Engineer: The target is the PAAR motif-containing protein from Hyphomicrobiales, and the binder is a nanobody; residues are numbered sequentially along each chain.
Target sequence: MHGIARRPVDIAGGNQLSGQQHFVFSEGFEVVVLGDLVQAHGFPPHSPPPPMVHGSPFVFINAIPVCREGHQASCGHATSGSPLVFLET
Starting nanobody: QVQLQESGGGLVQAGGSLRLSCAASGSISNILSMGWYRQAPGKLRELVAAIYRGGGTDYADSVKGRFTISRDNAKNTVYLQMNSLKAEDTAVYYCNALKRKYYKAEHYWGQGTQVTVSS

Backbone model:
């Protein structure tokens, strides 16, 4: 089980910042979905802001895969996730 | 494969306006977002604006209130309206698209268009 990724508190080398959905929350934070941008955090490929490029094959918000701990941004960093709300995949 | 073609760049006086266009072609199904990035010489590429499939947008703080991103879905084209241009806006502007492939995604980049703001 892996914690659901949340904006802006979770990190994939940089904070989870930009998002596509603003109506589903975990612990008061917006849930991160595939394609959401991570704050730029160094030289390429960690800049410009890398998107989340892995997501859940089973859990979706507005038909977009949800991200959780271990899913990667395009820079290769894995996101952290919630200590309280989990996905199996 | 997604191909992105930018247009509308050029030389403009400070305080002026330009409108950039980015036409997407090829395998353009399942695009999650399109956006504009810019890079000045000796600087890192930075986000300028993004527009998402659902219509939401994000802007860099330095351009909020001056720049507007919009999309024409029928033409698979995104626009960047740039108003109140400043010398600091001088850069190569790149179009980006993020295409979903099931539960994964991949970037595509355009070749860039130069914007030069003279004082």
């Amino acid at each position: 089980m892996h914690g659901i990724a949340r904006r802006p508190v979770d990190i994939a080398g940089g904070n989870q910042l930009s998002g596509q959905q603003h109506f589903v929350f975990s612990e008061g934070f917006e849930v991160v979905v595939l394609g959401d941008l991570v704050q730029a955090h160094g030289f390429p490929p960690h800049s410009p802001p890398p998107p989340m490029v892995h997501g859940s094959p089973f859990v979706f918000i507005n038909a977009i895969p949800v991200c959780r701990e271990g899913h990667q941004a395009s820079c290769g960093h894995a996101t952290s996730g919630s200590p309280l709300v989990f996905l199996e995949t | 494969q997604v191909q992105l073609q930018e247009s509308g760049g050029g030389l403009v006086q400070a305080g002026g306006s330009l409108r950039l266009s980015c036409a997407a072609s090829g395998s353009i199904s399942n695009i999650l977002s399109m956006g504009w990035y810019r890079q000045a010489p000796g600087k890192l590429r930075e986000l300028v604006a993004a527009i998402y499939r659902g219509g939401g947008t994000d802007y860099a703080d330095s351009v909020k209130g001056r720049f507007t991103i919009s999309r024409d879905n029928a033409k698979n084209t995104v626009y960047l309206q740039m108003n109140s241009l400043k010398a600091e806006d001088t850069a190569v502007y790149y179009c980006n698209a993020l295409k979903r492939k099931y539960y994964k995604a991949e970037h595509y980049w355009g070749q860039g268009t130069q914007v030069t703001v003279s004082s």
Structures and outcomes here are all computed: a structure prediction model's view of the interface, not a laboratory assay, decides whether a change counts as better or worse.

Engineer: The first round changes two CDR3 residues of the nanobody: serine in place of Tyr103 and phenylalanine in place of His107. What happens?

Analyst: The modelled interaction stays about the same, so the starting design remains the baseline. Tyr103 rests on the target's Gly55, Pro57 and Pro65 and shares a backbone hydrogen bond with Gly55. Ser103 keeps that bond, adds one from its side chain to Gly55's backbone, and still touches Pro57. Phe107 gains contact with the target's Pro51 and Ser74, which His107 hardly reaches. Elsewhere, Arg45 loses a backbone hydrogen bond to the target's Ser47. These gains and losses may roughly cancel.

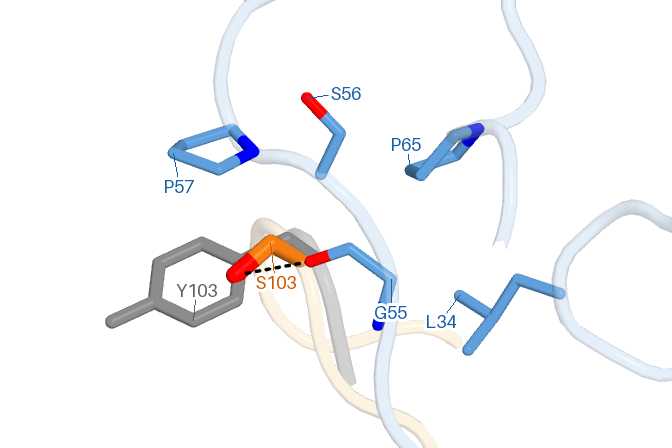
Close-up of serine in place of Tyr103, with the old side chain gray, the new one orange and target residues including Gly55, Pro57 and Pro65 blue. The close-ups each come from a single predicted structure, whose polar contacts are dashed; the text counts only contacts that most of the models share.

Engineer: From that same baseline, the next round puts leucine in place of Tyr52, in CDR2, and glycine in place of Tyr103. Does the pair hold?

Analyst: No, the modelled interaction gets much weaker, and the baseline stays. Tyr52 sits against the target's Gln20 beforehand; afterwards the model can't place the binder reliably, so there are no new contacts to read. Glycine removes the whole side chain at 103, while leucine removes an aromatic ring at 52. Either loss could be responsible, and this round can't separate them.

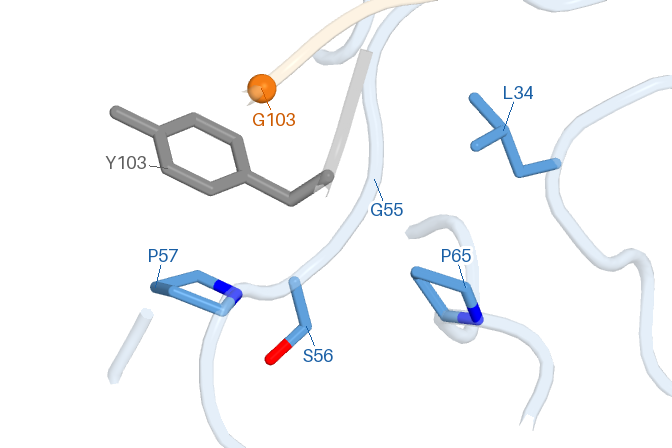
Close-up of glycine in place of Tyr103, laid onto the earlier design's pose, with the target's Gly55, Pro57 and Pro65 among the residues drawn.

Engineer: Now two positively charged CDR3 residues change: alanine in place of Arg100 and tyrosine in place of Lys104. Which way does it go?

Analyst: Neither way: the modelled interaction is essentially unchanged, and the baseline carries on. Arg100 lies on the target's Leu34 and Pro65, and its side chain hydrogen-bonds to the backbone of Ala63. Ala100 is too short to keep more than a glancing touch on Leu34. Tyr104 still covers the target's His54, as Lys104 does. Perhaps the aromatic ring on His54 makes up for what is lost at 100, though the pair doesn't prove it.

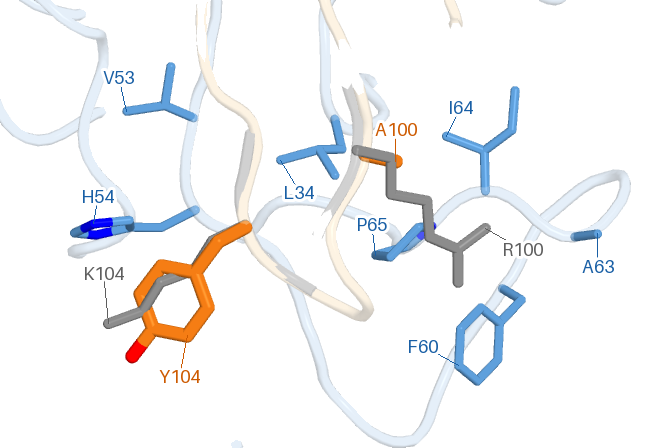
Close-up of alanine in place of Arg100 and tyrosine in place of Lys104, with the target's Leu34, His54, Ala63 and Pro65 among the residues drawn.

Engineer: Next is a single substitution, leucine in place of Tyr52. What does it do alone?

Analyst: The modelled interaction again gets much weaker, so the baseline doesn't move. Tyr52's contact with the target's Gln20 gives way to a complex the model can't position with any assurance. Leucine is greasy but lacks both the ring and the hydroxyl, which probably makes it a poor partner for a polar glutamine. This also shows that leucine at 52 is enough to cause a collapse like the one in the earlier pair, leaving glycine at 103 unjudged.

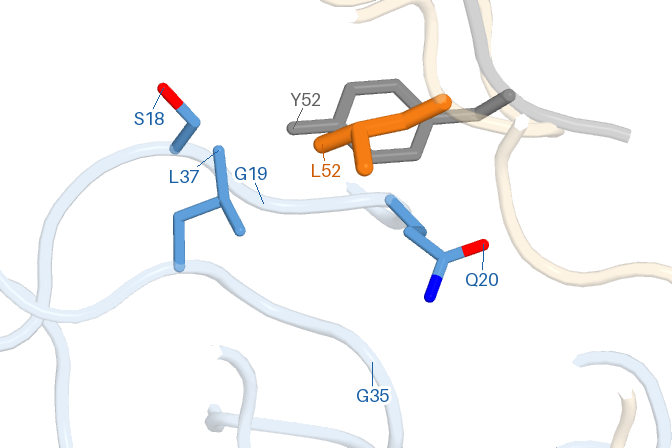
Close-up of leucine in place of Tyr52, with the target's Gln20 and Leu37 among the residues drawn.

Engineer: What if the ring is kept? This round has phenylalanine in place of Tyr52, with serine in place of Asp58, also in CDR2.

Analyst: The modelled interaction still gets weaker, though not drastically, and the baseline stands. Phe52 keeps hold of the target's Gln20 and adds Leu37. Asp58 only grazes Ser18 and Gly19, and Ser58 only grazes Leu37. Meanwhile the framework residues Arg45 and Trp109 both lose their contact with the target's Pro48. Losing tyrosine's hydroxyl may matter, but so may losing the charge at 58.

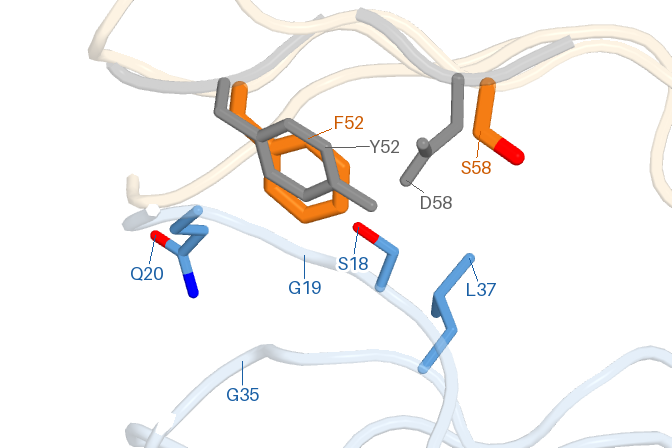
Close-up of phenylalanine in place of Tyr52 and serine in place of Asp58, with the target's Ser18, Gly19, Gln20 and Leu37 among the residues drawn.

Engineer: Back in CDR3, the pair is glutamate in place of Tyr102 and proline in place of Tyr103. How does it fare?

Analyst: Badly: the modelled interaction gets much weaker, and the baseline is kept. Before the change, Tyr102 lightly touches the target's Leu34, Pro57 and Pro65, beside the broader contact made by Tyr103. Afterwards no trustworthy placement remains. Glutamate brings a negative charge to a largely apolar patch, and proline is rigid, so either could plausibly disrupt this stretch. The pair doesn't say which.

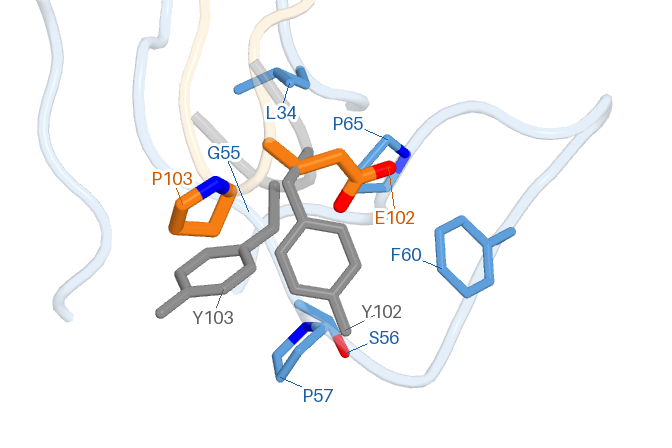
Close-up of glutamate in place of Tyr102 and proline in place of Tyr103, with the target's Leu34, Gly55, Pro57 and Pro65 among the residues drawn.

Engineer: This round reaches CDR1 as well, with tyrosine in place of Leu32 and threonine in place of Tyr52. Is that tolerated?

Analyst: It isn't; the modelled interaction gets much weaker and the baseline holds. Leu32 rests on the target's Leu34, an apolar match, and Tyr52 on Gln20. With both changed, the model no longer settles on a dependable pose. Threonine lacks an aromatic ring, as leucine did at 52, so that position is a likely culprit. Tyrosine at 32 can't be cleared or blamed.

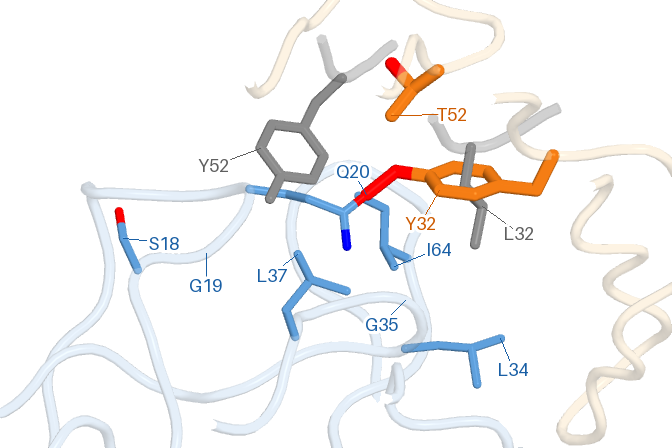
Close-up of tyrosine in place of Leu32 and threonine in place of Tyr52, with the target's Gln20, Leu34 and Ile64 among the residues drawn.

Engineer: Another lone substitution: glutamine in place of Arg100, in CDR3. What is the effect?

Analyst: The modelled interaction gets stronger, and this design becomes the new baseline. Gln100 stays on the target's Leu34 and keeps the side-chain hydrogen bond to Ala63's backbone, giving up only Pro65. Nearby, the binder's Leu32 now also meets the target's Ile64, and Tyr102 gains a side-chain hydrogen bond to the backbone of Pro57. A neutral polar side chain probably suits this mostly uncharged patch better than arginine's positive charge.

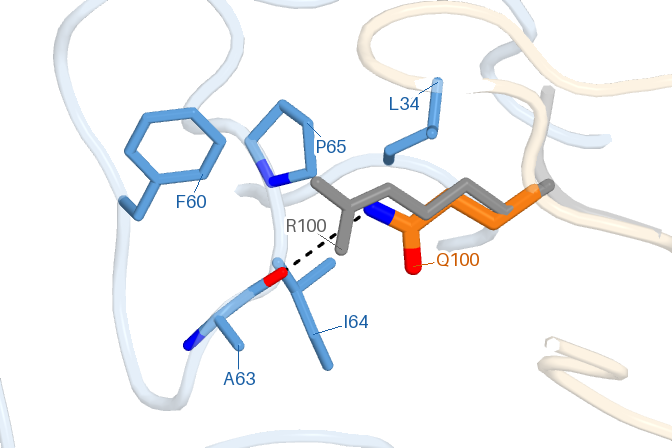
Close-up of glutamine in place of Arg100, with the target's Leu34, Ala63, Ile64 and Pro65 among the residues drawn.

Engineer: Building on Gln100, two conservative CDR3 changes come together: valine in place of Leu98 and arginine in place of Lys104. Any difference?

Analyst: Yes, the modelled interaction gets stronger again, and both substitutions join the baseline. The contacts don't explain why. Val98, being smaller, keeps the target's Pro51 but gives up Gly35. Arg104 covers His54 just as Lys104 does, with the same charge. Tyr102 even loses its new hydrogen bond to Pro57. The credit belongs to the pair.

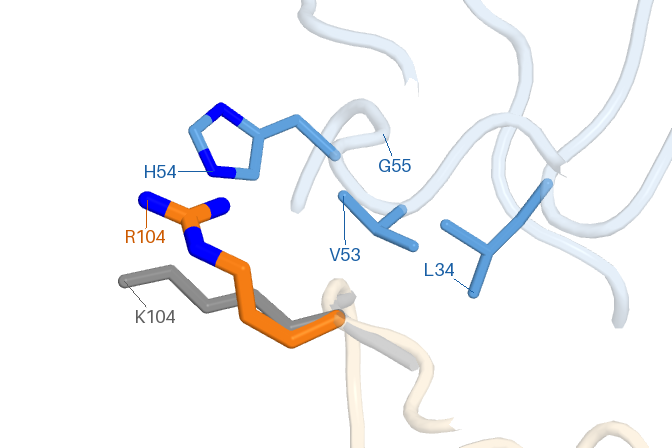
Close-up of arginine in place of Lys104, with the target's Leu34, Val53, His54 and Gly55 drawn.

Engineer: Then how much does the side chain at 104 matter? This round has glycine in place of Arg104, and nothing else.

Analyst: The modelled interaction gets weaker, so Arg104 stays in the baseline. Glycine has no side chain to lay over the target's His54, and only faint touches on Leu34 and Val53 remain. Gln100 also loses its hydrogen bond to Ala63, while Tyr103 picks up Phe60. The simplest inference is that His54 needs something to cover it.

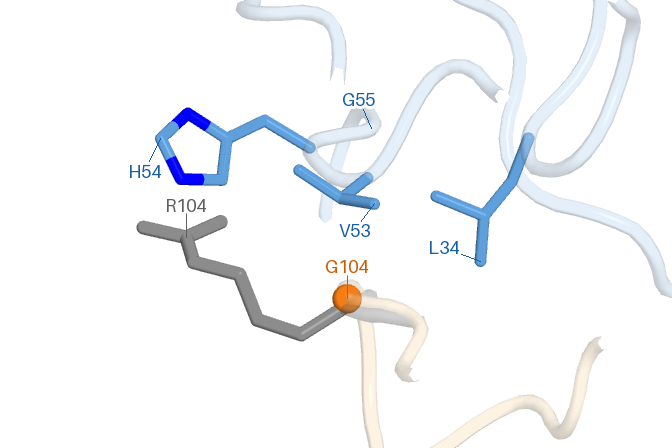
Close-up of glycine in place of Arg104, with the target's Leu34, Val53, His54 and Gly55 drawn.

Engineer: One position along, still in CDR3, the substitution is phenylalanine in place of Ala105. Does the extra bulk help?

Analyst: It hurts: the modelled interaction gets much weaker, and Ala105 is retained. That alanine nestles against the target's Leu34 and Val53 and pairs with Val53 through a backbone hydrogen bond. With phenylalanine, the model offers no pose worth trusting. Phenylalanine is apolar too, so size is the likelier problem.

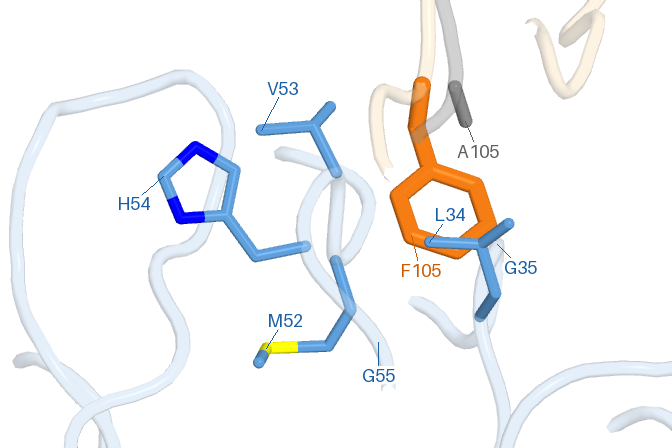
Close-up of phenylalanine in place of Ala105, laid onto the earlier design's pose, with the target's Leu34 and Val53 among the residues drawn.

Engineer: The next pair is phenylalanine in place of Arg104 and glutamine in place of His107. What comes of it?

Analyst: The modelled interaction gets stronger, and both residues enter the baseline. Phe104 still covers the target's His54, now ring against ring in character rather than with a charged chain. Gln107 keeps His107's contact with Pro51 and adds a hydrogen bond to Ser74. Gln100 loses its bond to Ala63, but that evidently doesn't outweigh the rest. An aromatic partner for His54 and a polar one for Ser74 both make sense, though their shares are unknown.

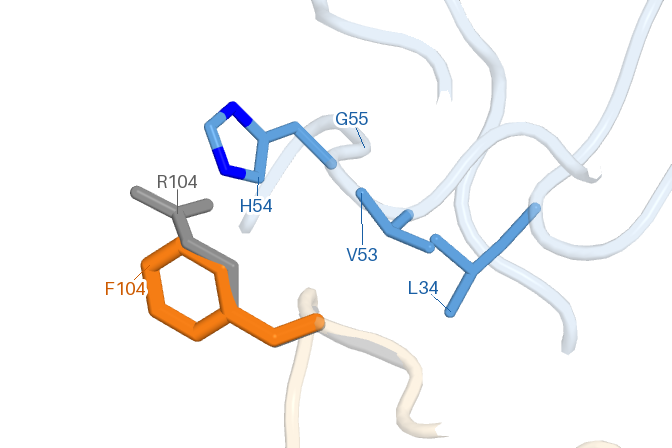
Close-up of phenylalanine in place of Arg104, with the target's Leu34, Val53, His54 and Gly55 drawn.

Engineer: With Phe104 and Gln107 in place, this round tries phenylalanine in place of Tyr102 and isoleucine in place of Ala105. Better or worse?

Analyst: Worse: the modelled interaction gets weaker, and the baseline is untouched. Position 102 merely brushes the target's Leu34 and Pro65 either way. Ile105 keeps Leu34, Val53 and the backbone hydrogen bond, and even adds Pro51. Yet Val98 loses Pro51, and Gln107 loses its bond to Ser74. Isoleucine's extra bulk may be crowding its neighbours, although the lost hydroxyl at 102 could contribute.

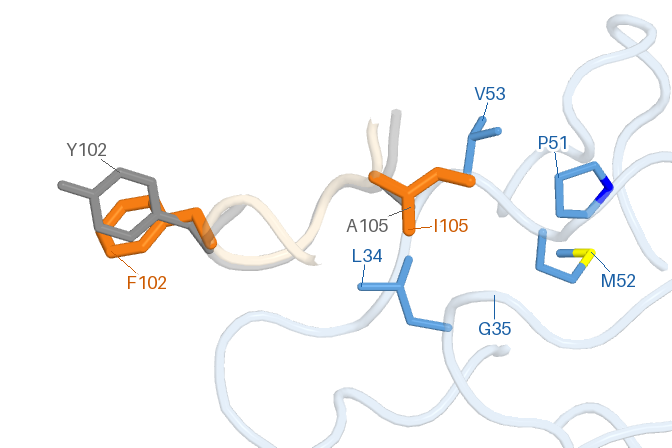
Close-up of phenylalanine in place of Tyr102 and isoleucine in place of Ala105, with the target's Leu34, Pro51 and Val53 among the residues drawn.

Engineer: Now isoleucine in place of Leu32, in CDR1, together with glycine in place of Gln100. How does that compare?

Analyst: The modelled interaction gets weaker, leaving the baseline as it is. Ile32 holds the target's Leu34 but drops Ile64. Gly100 loses Pro65 and nearly all of Leu34, where Gln100 touches both. Tyr102 gains contact with Pro57, which doesn't rescue the design. The missing side chain at 100 is a reasonable suspect, but the change at 32 came with it.

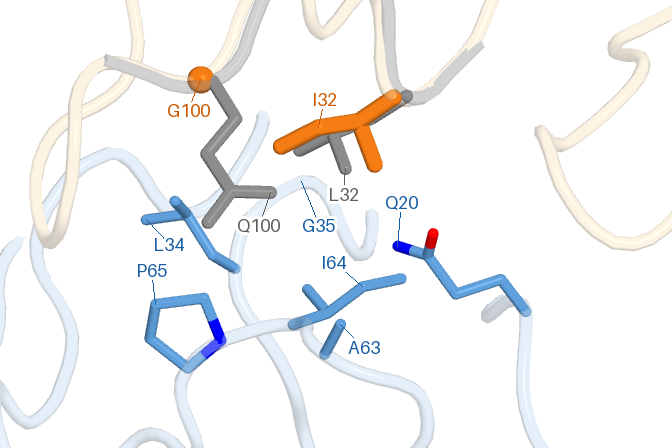
Close-up of isoleucine in place of Leu32 and glycine in place of Gln100, with the target's Leu34, Ile64 and Pro65 among the residues drawn.

Engineer: Position 103 returns, this time by itself: glutamine in place of Tyr103. Does the ring matter there?

Analyst: Apparently not much, as the modelled interaction holds level. The baseline keeps Tyr103. Gln103 retains the backbone hydrogen bond with the target's Gly55 and the contact with Pro57, while Ser56 and Pro65 are lost. What survives may be what counts most at this position.

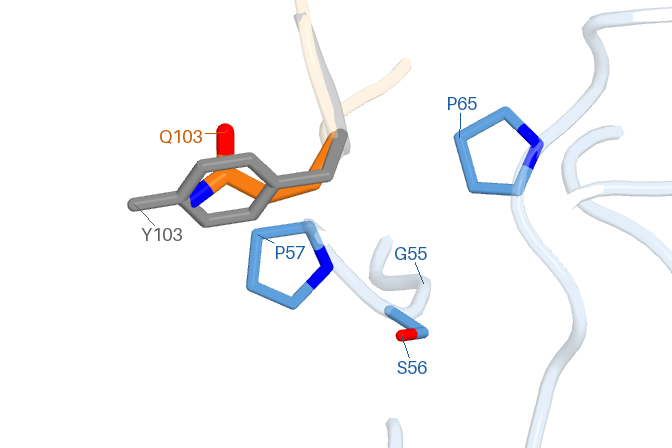
Close-up of glutamine in place of Tyr103, with the target's Gly55, Ser56, Pro57 and Pro65 drawn.

Engineer: This round moves a charge around: leucine in place of Arg53, in CDR2, and arginine in place of Ala105, in CDR3. What is predicted?

Analyst: The modelled interaction gets much weaker, and neither substitution is carried forward. Arg53 makes only marginal contact with the target, around Gln20 and Ala63, whereas Ala105 is snug against Leu34 and Val53. No reliable pose survives. Arginine is both large and charged, a likely misfit beside those two apolar residues, but leucine at 53 isn't excluded as a cause.

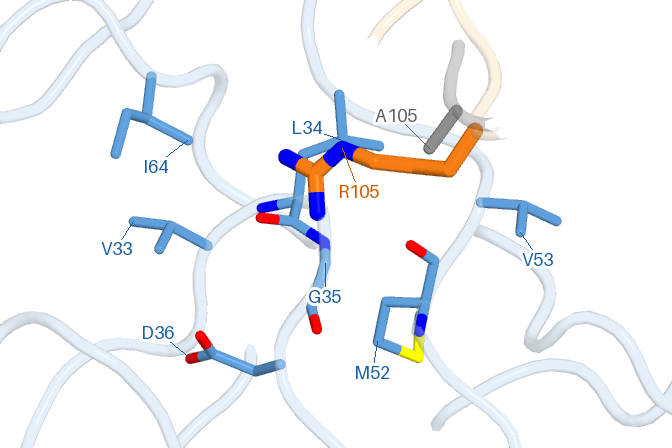
Close-up of arginine in place of Ala105, laid onto the earlier design's pose, with the target's Leu34 and Val53 among the residues drawn.

Engineer: Next, glutamate in place of Asp58, in CDR2, and glycine in place of Phe104, in CDR3. Where does that land?

Analyst: The modelled interaction gets weaker, and the baseline remains. Glu58 keeps the negative charge and the same slight touches on the target's Ser18 and Gly19. Gly104 abandons His54, as glycine did when it replaced Arg104, so the bare position at 104 is the likelier cause.

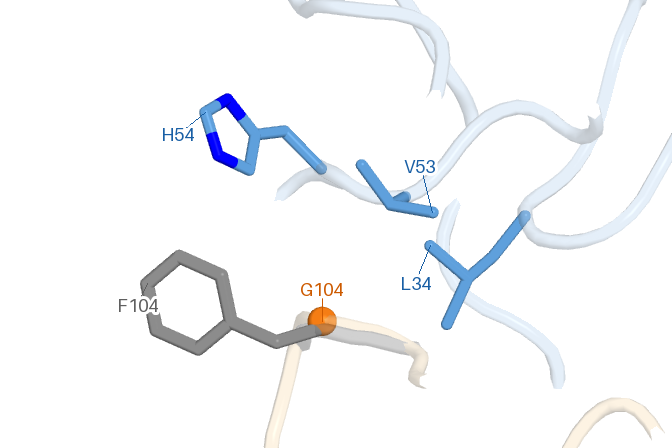
Close-up of glycine in place of Phe104, with the target's Leu34, Val53 and His54 drawn.

Engineer: That was the last round. Which design stands?

Analyst: The one carrying Val98, Gln100, Phe104 and Gln107, whose modelled interaction is much stronger than the starting design's.
Final nanobody: QVQLQESGGGLVQAGGSLRLSCAASGSISNILSMGWYRQAPGKLRELVAAIYRGGGTDYADSVKGRFTISRDNAKNTVYLQMNSLKAEDTAVYYCNAVKQKYYFAEQYWGQGTQVTVSS

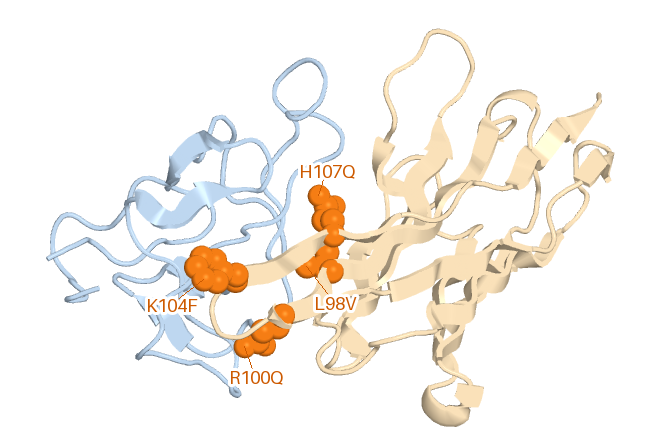
The whole final complex, with the target pale blue, the binder pale orange and the side chains that differ from the start shown as orange spheres.

Engineer: So what does this target want from a binder?

Analyst: The predictions favor a mostly apolar surface with a few well-placed polar groups. At 52, keep tyrosine against the target's Gln20: leucine alone ruins the pose, and phenylalanine and threonine both fare worse, though each had a partner. At 105, keep a small residue between Leu34 and Val53. Phenylalanine fails there alone, and isoleucine and arginine fail in pairs.

At 104, give His54 a side chain to lie against. Lysine, arginine, tyrosine and phenylalanine all reach it, with phenylalanine in the best design, while glycine loses ground both times. At 100, neutral glutamine is favored over arginine; glycine appears in a weaker pair and alanine in an unchanged one.

Position 103 is more forgiving, since glutamine and, in a pair, serine keep the backbone bond to Gly55 and hold level. Proline there, tested only beside Glu102, is a risk. Leucine at 32 suits Leu34 and Ile64, but its replacements were never tested alone. Valine at 98 and glutamine at 107, which reaches Pro51 and Ser74, both arrived in stronger pairs, so their own worth is unsettled. Above all, the predictions advise against bulk at 105, bare glycine at 104 and loss of the tyrosine at 52.